# Antibody substitutions against a chagasin domain protein

The binder, an antibody Fv, covers a surface formed by the target's N-terminal tail and a stretch of strands and loops, where hydrophobic side chains lie beside charged ones. The target is Proteinase inhibitor I42 chagasin domain-containing protein, possibly just one domain of it. All structures and binding outcomes here are computed, not measured.

Target sequence: MSFYNDPEIPIKVILGQTFTISLESIPSTGYTWEANYDSTVIELLKPQRFVPNTSAVGGSGLELFDFQTKQHGKTQIKMKMQREWEETPKEVKIFEVHIE

Starting design: VH: EVQLQESGPSLVKPSQTLSLTCSVTGDSITSNAWSWIRKFPGNKLEYMGYISLGGSTSYHPSLKSRISITRDTSKNQYYLQLNSVTTEDTATYYCASANSFVWGAGTTVTVSS VL: DIVLTQSPATLSVTPGDSVSLSCRASQSVLFLLHWYQQKSHESPRLLIKYAKNLASGIPSRFSGSGSGTDFTLSINSVETEDFGMYFCQQDYTLPYTFGGGTKLEIK

In silico complex, binder last:
């Protein structure tokens, strides 16, 4: 399995393989990442996971998004950092996925 | 509060199919990914596989030819089917969330003639 | 497959002792390593998630450390209810795997 955190690096995987997008967040600010993707091509396997930097409060951490590929080809995963109650994202990261 | 409970036979004959049910309460079956884990005599644990949010499956490679995990959203249940069992499949079987943070009580299945 | 090697296999202690249990991975699992306790006739109980995060309801005498390949579960001042099996588990890559366990028993 491979972890990806840099949208400049294409995600290259074989059909049926899993991969993880790992993004920093500070949930106490109300901002979290949301994944947008073509569900006919890629599947989110389980709910997003949050890994605190420490057991202490107020900390940064990692949001993990576990995907599996369903079809050959190229697609994108758009990650939007936004507050739950807002429509306009603070940050967008677009990952290119090449499924062989 | 999410709770998981296994049910099924406690004794299965070699070459038969082991079928177990996991009943889920406190969460919708489609709101999570769900797994089967077994513990062999001697305390070895094996993550057998899971059914994803969207209903696709992932299986341990050693089991891939004979395992099936399915779900029934109307009953809020998911299932294990393990074909062609041998005495080496004797274990305590647990249902669990896919991250293994929530576990059922477990059910012991003996494979014996 | 990622092999998790737990040591020691058995650890005999007196209540009040402080102990450390080791889990070593055959390749890096980053921080995706979890610890479970299993007492006789019970299902596993999550103690530590993501190497160092104490699970809800777990006493603060439990702590976890490490990353990559070397992980430690520490119990400060073991209590009688702590005796049992301890397992580490990785969910970094499929197939997910468990360690062989450490038995914590009364001396």
């Amino acid at each position: 399995m491979s972890f990806y955190n840099d949208p400049e690096i294409p995600i290259k995987v074989i059909l049926g393989q899993t991969f993880t997008i790992s993004l920093e967040s500070i949930p106490s600010t109300g901002y979290t990442w949301e994944a947008n993707y073509d569900s006919t091509v890629i599947e989110l396997l389980k709910p997003q996971r949050f890994v605190p930097n420490t057991s202490a409060v107020g900390g940064s951490g990692l949001e993990l998004f576990d995907f599996q590929t369903k079809q050959h080809g190229k697609t994108q995963i758009k990650m939007k950092m936004q507050r739950e109650w807002e429509e306009t994202p603070k940050e967008v990261k677009i990952f290119e996925v090449h499924i062989e | 509060e999410v709770q998981l409970q296994e049910s099924g036979p406690s004794l299965v004959k070699p070459s038969q199919t082991l079928s177990l049910t996991c009943s889920v309460t406190g969460d919708s079956i489609t709101s999570n990914a769900w797994s089967w884990i077994r513990k062999f005599p001697g305390n070895k644990l094996e993550y057998m596989g899971y059914i994803s949010l969207g209903g696709s499956t992932s299986y341990h490679p050693s089991l891939k030819s004979r395992i099936s995990i399915t779900r029934d959203t109307s009953k809020n249940q998911y299932y294990l089917q393990l074909n062609s069992v041998t005495t080496e499949d004797t274990a305590t079987y647990y249902c669990a969330s896919a991250n293994s943070f929530v576990w059922g009580a477990g059910t012991t299945v003996t494979v014996s003639s | 497959d990622i092999v998790l090697t737990q040591s020691p296999a058995t650890l005999s202690v007196t209540p009040g002792d402080s102990v450390s249990l080791s889990c070593r991975a055959s390749q890096s699992v980053l921080f995706l390593l979890h610890w479970y306790q299993q007492k006789s006739h019970e299902s596993p109980r999550l103690l530590i998630k993501y190497a160092k995060n104490l699970a809800s309801g777990i006493p603060s005498r439990f702590s976890g450390s490490g990353s990559g390949t070397d992980f430690t579960l520490s119990i400060n001042s073991v209590e009688t209810e702590d005796f049992g099996m301890y397992f580490c588990q990785q969910d970094y890559t499929l197939p997910y795997t468990f360690g062989g366990g450490t038995k914590l028993e009364i001396k």

Numbering runs sequentially along each chain, and binder residues are marked VH or VL. Each candidate is made from, and compared with, the best design so far.

## VL Y50I

Can isoleucine replace this CDR-L2 tyrosine?

Result: VL Y50I is predicted to weaken binding sharply. The tyrosine rests against target V51, and with isoleucine no reliable complex emerges. Both can make hydrophobic contacts, so the ring's reach or flat shape probably matters.

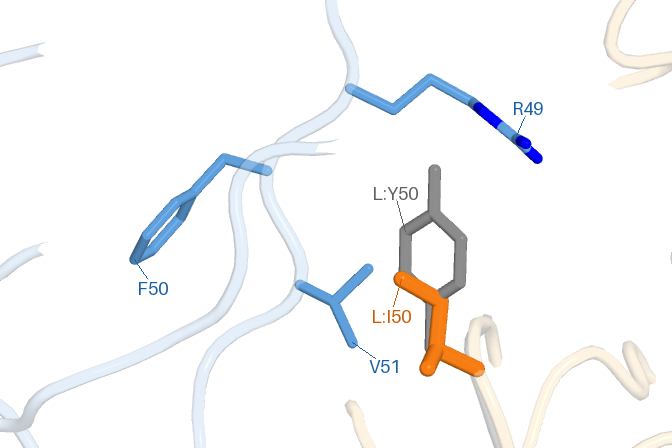
VL Y50I laid onto the earlier pose, with the old side chain gray, the new one orange and target R49, F50 and V51 blue. Each close-up shows one of several predicted models, with close polar atoms joined by dashes; the text follows the consensus of the predictions, so the two can differ.

## VH S52T + VL N53T + VL Y96S

How do small hydroxyl side chains fare at these positions?

Result: The candidate comes out far behind in the prediction. VH T52 keeps the serine's hydrogen bond to target E43, but VL T53 only grazes target P52, and VL S96 loses the tyrosine's hydrogen bond to target K46. VL F31 also leaves target L64. No single substitution can be blamed.

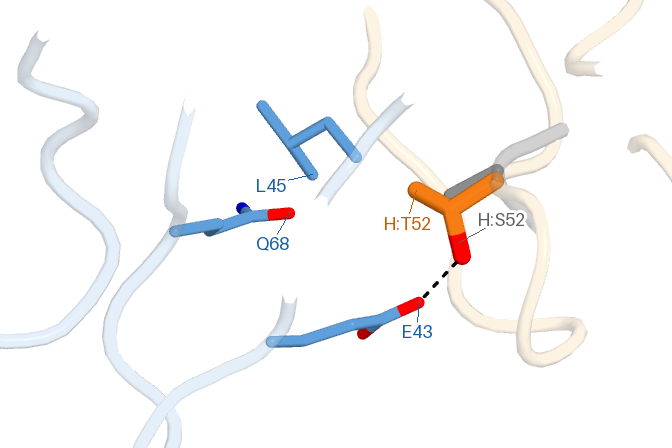
VH S52T beside target E43, L45 and Q68.

## VL L30R

What does a positive charge do here in CDR-L1?

Result: VL L30R is predicted to be harmless, with no clear gain, so leucine stays. Arginine lies against target F3 as leucine does, perhaps using the hydrocarbon part of its long side chain.

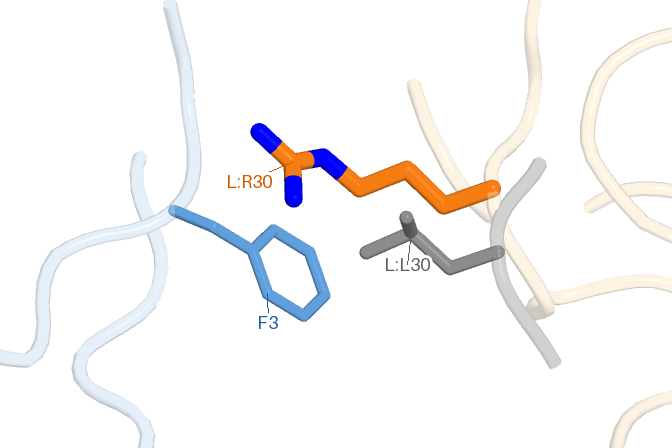
VL L30R beside target F3.

## VL F31L + VL Y50K + VL Y92A

What happens when these aromatic rings are replaced?

Result: The combination is predicted to impair binding severely, and its placement on the target is uncertain. Beforehand, VL F31 meets target V51, L62 and L64, VL Y50 meets target V51, and VL Y92 covers target F3. Losing so much hydrophobic contact at once is a plausible cause.

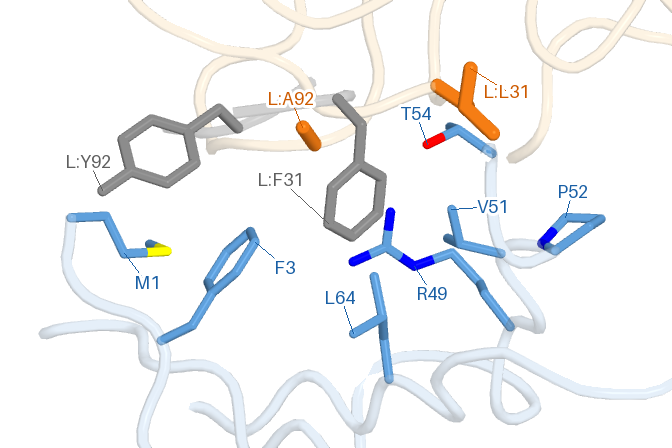
VL F31L + VL Y92A with target M1, F3, R49, V51 and L64.

## VH S31G + VH L53F + VL L32P

How does the interface respond to glycine, a larger ring and proline?

Result: Predicted binding is much weaker, with no dependable pose. Originally VH S31 skims target P47, VH L53 lies along target L44 through P47, and VL L32 touches target F3. Phenylalanine might crowd its site, while glycine and proline could alter loop shape, but their effects cannot be separated.

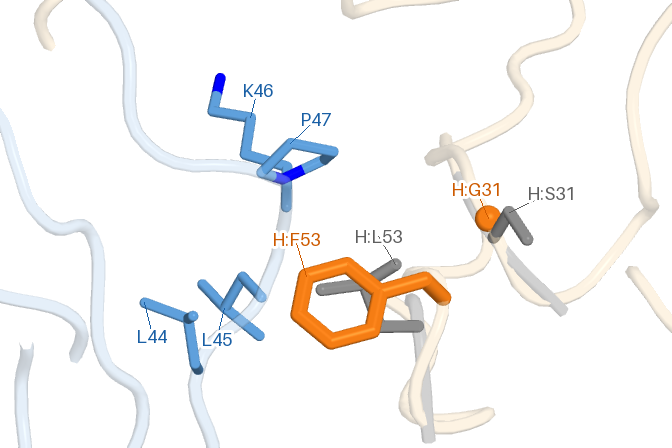
VH L53F + VH S31G laid onto the earlier pose beside target L44 through P47.

## VL F31A + VL Y50R + VL Y96A

Can alanine and arginine stand in for aromatic side chains?

Result: This set is predicted to be very harmful. It removes the rings around target V51 and the hydroxyl that bonds to target K46, and no convincing complex forms. Arginine near target R49 might add repulsion, though even uncharged isoleucine fares poorly at VL 50.

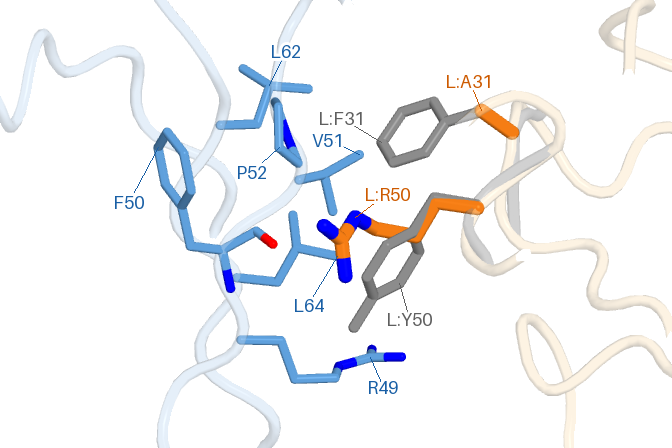
VL Y50R + VL F31A laid onto the earlier pose near target R49, V51, L62 and L64.

## VH G54R

What does arginine do in place of a CDR-H2 glycine?

Result: VH G54R falls far behind in the prediction. Glycine only brushes target E43, and although arginine could in principle pair with that acid, the model finds no trustworthy arrangement. The loop may need glycine's small size or unusual backbone freedom.

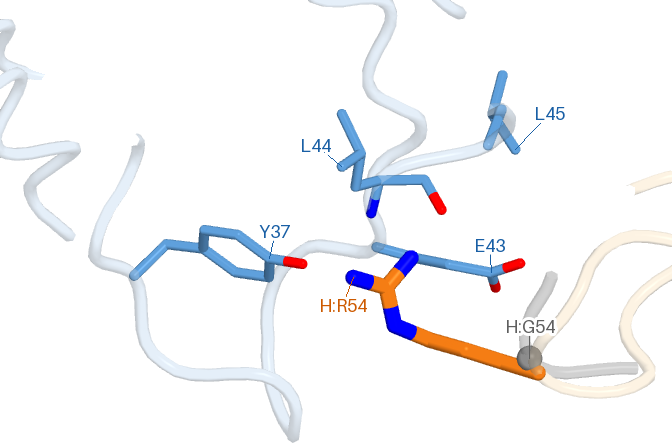
VH G54R laid onto the earlier pose near target Y37, E43, L44 and L45.

## VH N99T

How does threonine compare with asparagine in CDR-H3?

Result: VH N99T is predicted to improve binding and is carried forward in the best design so far. Asparagine makes no lasting contact, whereas threonine nestles against target K46 and R49. Its methyl-bearing branch may suit the hydrocarbon stems of these charged residues.

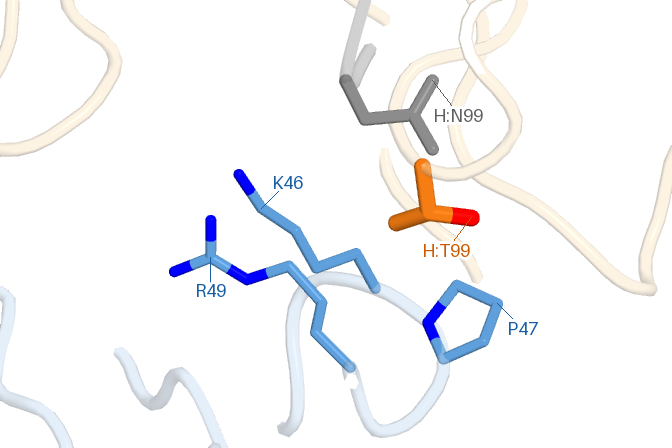
VH N99T with target K46, P47 and R49.

## VH L53S

What if this CDR-H2 leucine becomes small and polar?

Result: The prediction shows a large drop in binding. Leucine spans target L44 through P47 and makes a backbone hydrogen bond with target L45. Serine loses that bond and scarcely reaches target L44 and L45, suggesting that side-chain packing helps hold the backbones together.

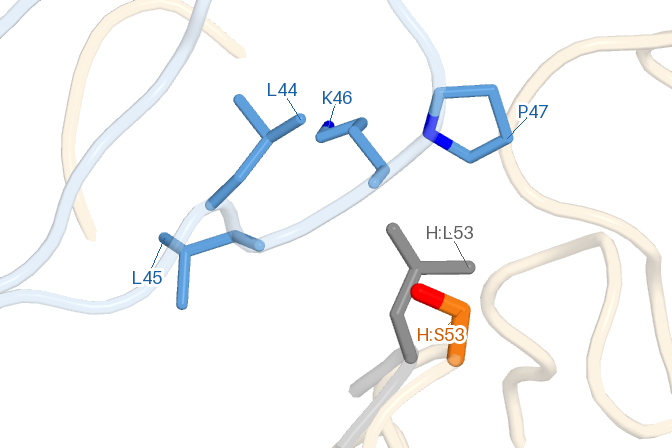
VH L53S beside target L44 through P47.

## VL Y92W + VL T93M + VL L94S

What comes of rewriting this stretch of CDR-L3?

Result: The candidate is predicted to strengthen binding, and all its substitutions join the best design so far. Tyrosine covers target F3, while tryptophan extends over target M1 and S2 as well. VL M93 and VL S94 make no persistent contact, and VL N53 gains a hydrogen bond to the backbone of target P52. The broader ring is a plausible contributor, but it is not tested alone.

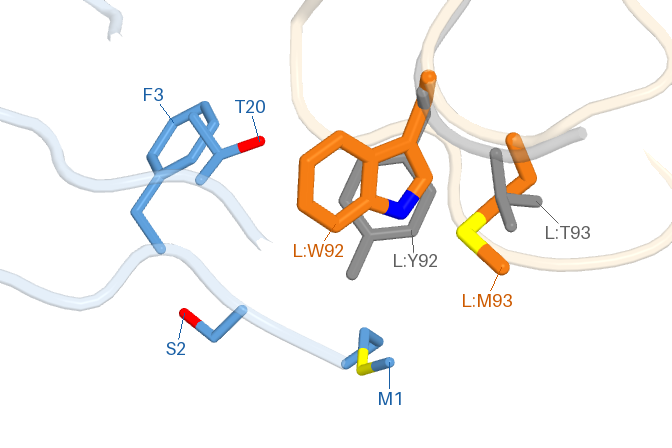
VL Y92W + VL T93M with target M1, S2, F3 and T20.

## VH L53R

Can a long, charged side chain do this leucine's job?

Result: VH L53R is predicted to be strongly harmful. The backbone bond to target L45 survives, as does packing on target K46 and P47, but packing on target L44 and L45 goes. Elsewhere, VL L32 leaves target F3 and VL N53 loses its bond to target P52. Arginine may fit poorly enough to shift the whole Fv.

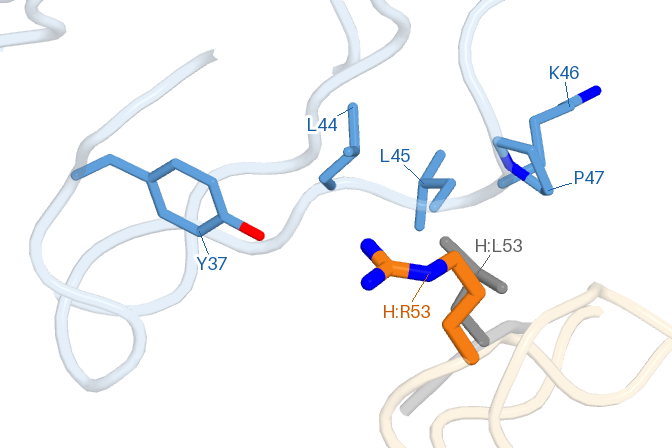
VH L53R with target Y37 and L44 through P47.

## VL L32D

How does an acid fare at this CDR-L1 position?

Result: VL L32D is predicted to impair binding greatly, leaving the pose unresolved. Leucine sits against target F3. Aspartate is shorter and costly to strip of water, which probably makes it a poor partner for that ring.

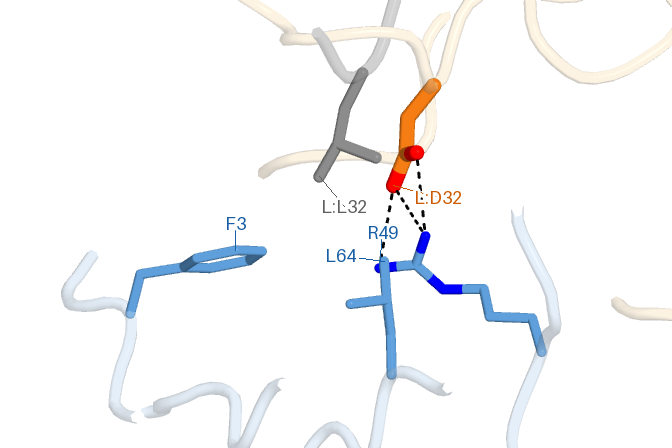
VL L32D near target F3, R49 and L64.

## VH L53V + VL N53S + VL Y96D

What follows from shortening these side chains?

Result: The candidate comes out behind in the prediction, though less dramatically. VH V53 retains the leucine's contacts except with target L44, and VL S53 still touches target P52 but loses the hydrogen bond. VL D96 gives up the tyrosine's bond to target K46 without forming a salt bridge, perhaps for lack of reach. VH A33 also parts from target K46.

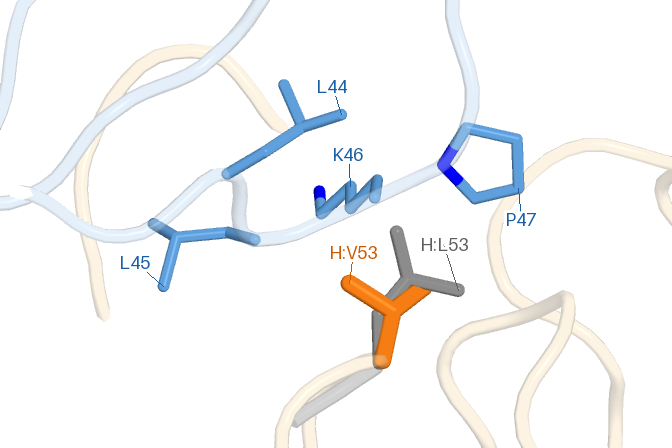
VH L53V beside target L44 through P47.

## VH S52W

What does tryptophan do in place of this CDR-H2 serine?

Result: VH S52W is predicted to weaken binding substantially. Contact with target L45 remains, but the hydrogen bond to target E43 disappears. VL L32 also loses target F3 and VL W92 loses target M1, so the bulky ring may displace the binder.

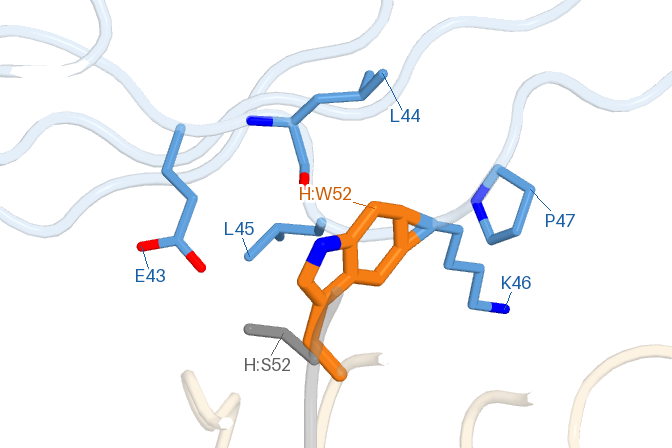
VH S52W with target E43 through P47.

## VL K52R

Does the choice of basic residue matter here in CDR-L2?

Result: Predicted binding is essentially unchanged, and lysine is retained. Both side chains only skirt target T54, consistent with a position at the rim of the interface.

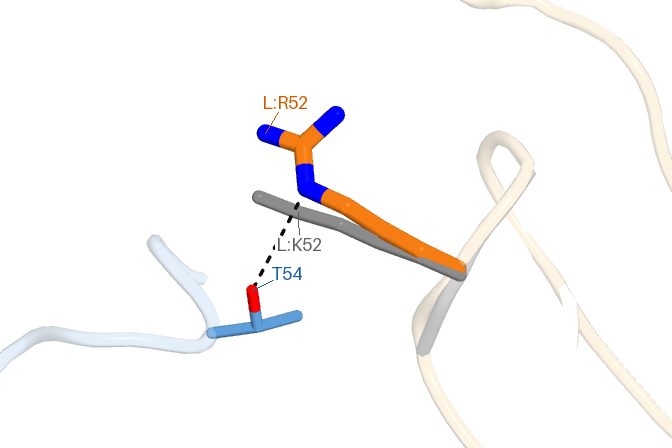
VL K52R beside target T54.

## VH L53M + VL L30F + VL N53F

How does a set of hydrophobic replacements fare?

Result: Together they land far behind in the prediction. VH M53 and VL F30 preserve the leucines' contacts. VL F53 trades its hydrogen bond to target P52 for contact with target T54, and VH A33 loses target K46. Meanwhile, VH G54 gains a backbone bond to target E43 and VL F31 reaches target L64. These mixed changes do not explain so large a loss.

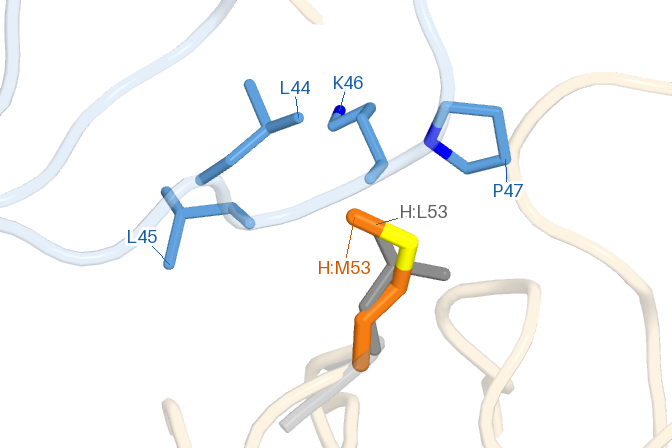
VH L53M beside target L44 through P47.

## VH S52A + VH G54K + VL W92F

What happens with alanine and lysine in CDR-H2 and phenylalanine in CDR-L3?

Result: The candidate is predicted to impair binding heavily. VH A52 lacks the hydroxyl that bonds to target E43, and VH K54 hardly engages that acid. VL F92 keeps target F3 but not M1 or S2. The VH A33 contact with target K46 and the VL N53 bond to target P52 also go, so the loss may have several sources.

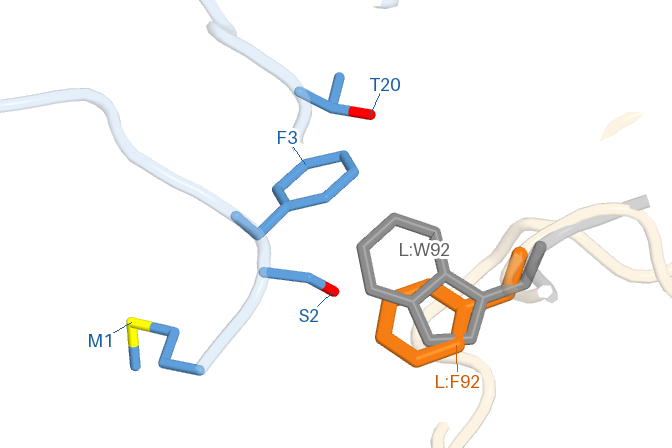
VL W92F with target M1, S2, F3 and T20.

## VH L53R + VH S56R + VL L32D

How do these charged substitutions behave together?

Result: They are predicted to be very harmful, and no credible pose is found. VH S56R replaces a serine that hydrogen-bonds to target E43. Because VH L53R and VL L32D each cause a large predicted loss alone, its own effect remains unknown.

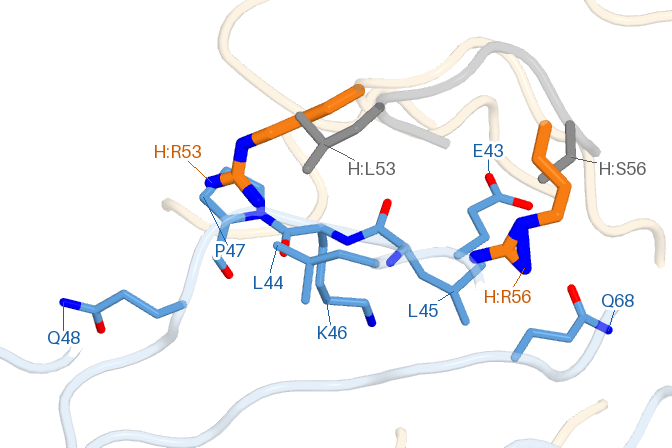
VH L53R + VH S56R laid onto the earlier pose near target E43 through Q48 and Q68.

## The final design

The best design overall carries VH N99T + VL Y92W + VL T93M + VL L94S. It comes out far ahead of the start in the prediction, with a confidently modelled interface.

Final design: VH: EVQLQESGPSLVKPSQTLSLTCSVTGDSITSNAWSWIRKFPGNKLEYMGYISLGGSTSYHPSLKSRISITRDTSKNQYYLQLNSVTTEDTATYYCASATSFVWGAGTTVTVSS VL: DIVLTQSPATLSVTPGDSVSLSCRASQSVLFLLHWYQQKSHESPRLLIKYAKNLASGIPSRFSGSGSGTDFTLSINSVETEDFGMYFCQQDWMSPYTFGGGTKLEIK

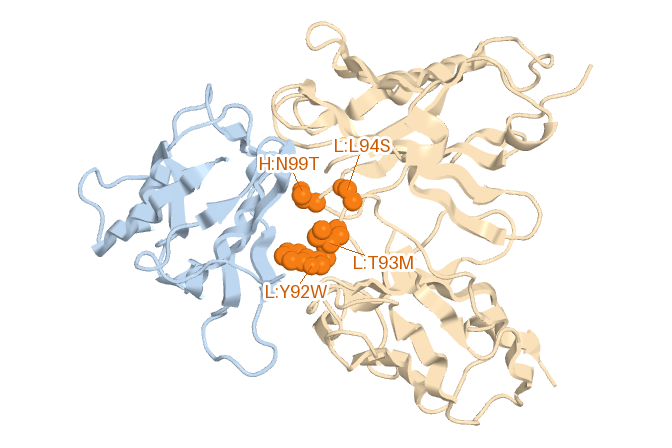
The whole final complex, with the target pale blue, the binder pale orange and side chains that differ from the start as orange spheres.

## What this target wants from a binder

Along target E43 through P47, the predictions favor leucine at VH 53, glycine at VH 54 and small hydrogen-bonding side chains at VH 52 and VH 56. At target K46 and R49 they favor threonine at VH 99, alongside the VL Y96 hydrogen bond and the untested VL D91 salt bridge.

Around target F3 and V51, the favored design offers hydrophobic surfaces: leucine at VL 32 and aromatic rings at VL 31, VL 50 and VL 92, with VL N53 bonding to the backbone of target P52. Support for VL 31, VL 53, VL 92, VL 96 and VH 56 comes only from combined substitutions. VL 30 and VL 52 each tolerate arginine without a predicted gain.

The predictions argue against serine or arginine at VH 53, bulk at VH 52 or VH 54, an acid at VL 32, and trading the VL 50 ring for isoleucine. They give no support to adding a charge merely because an opposite one lies nearby.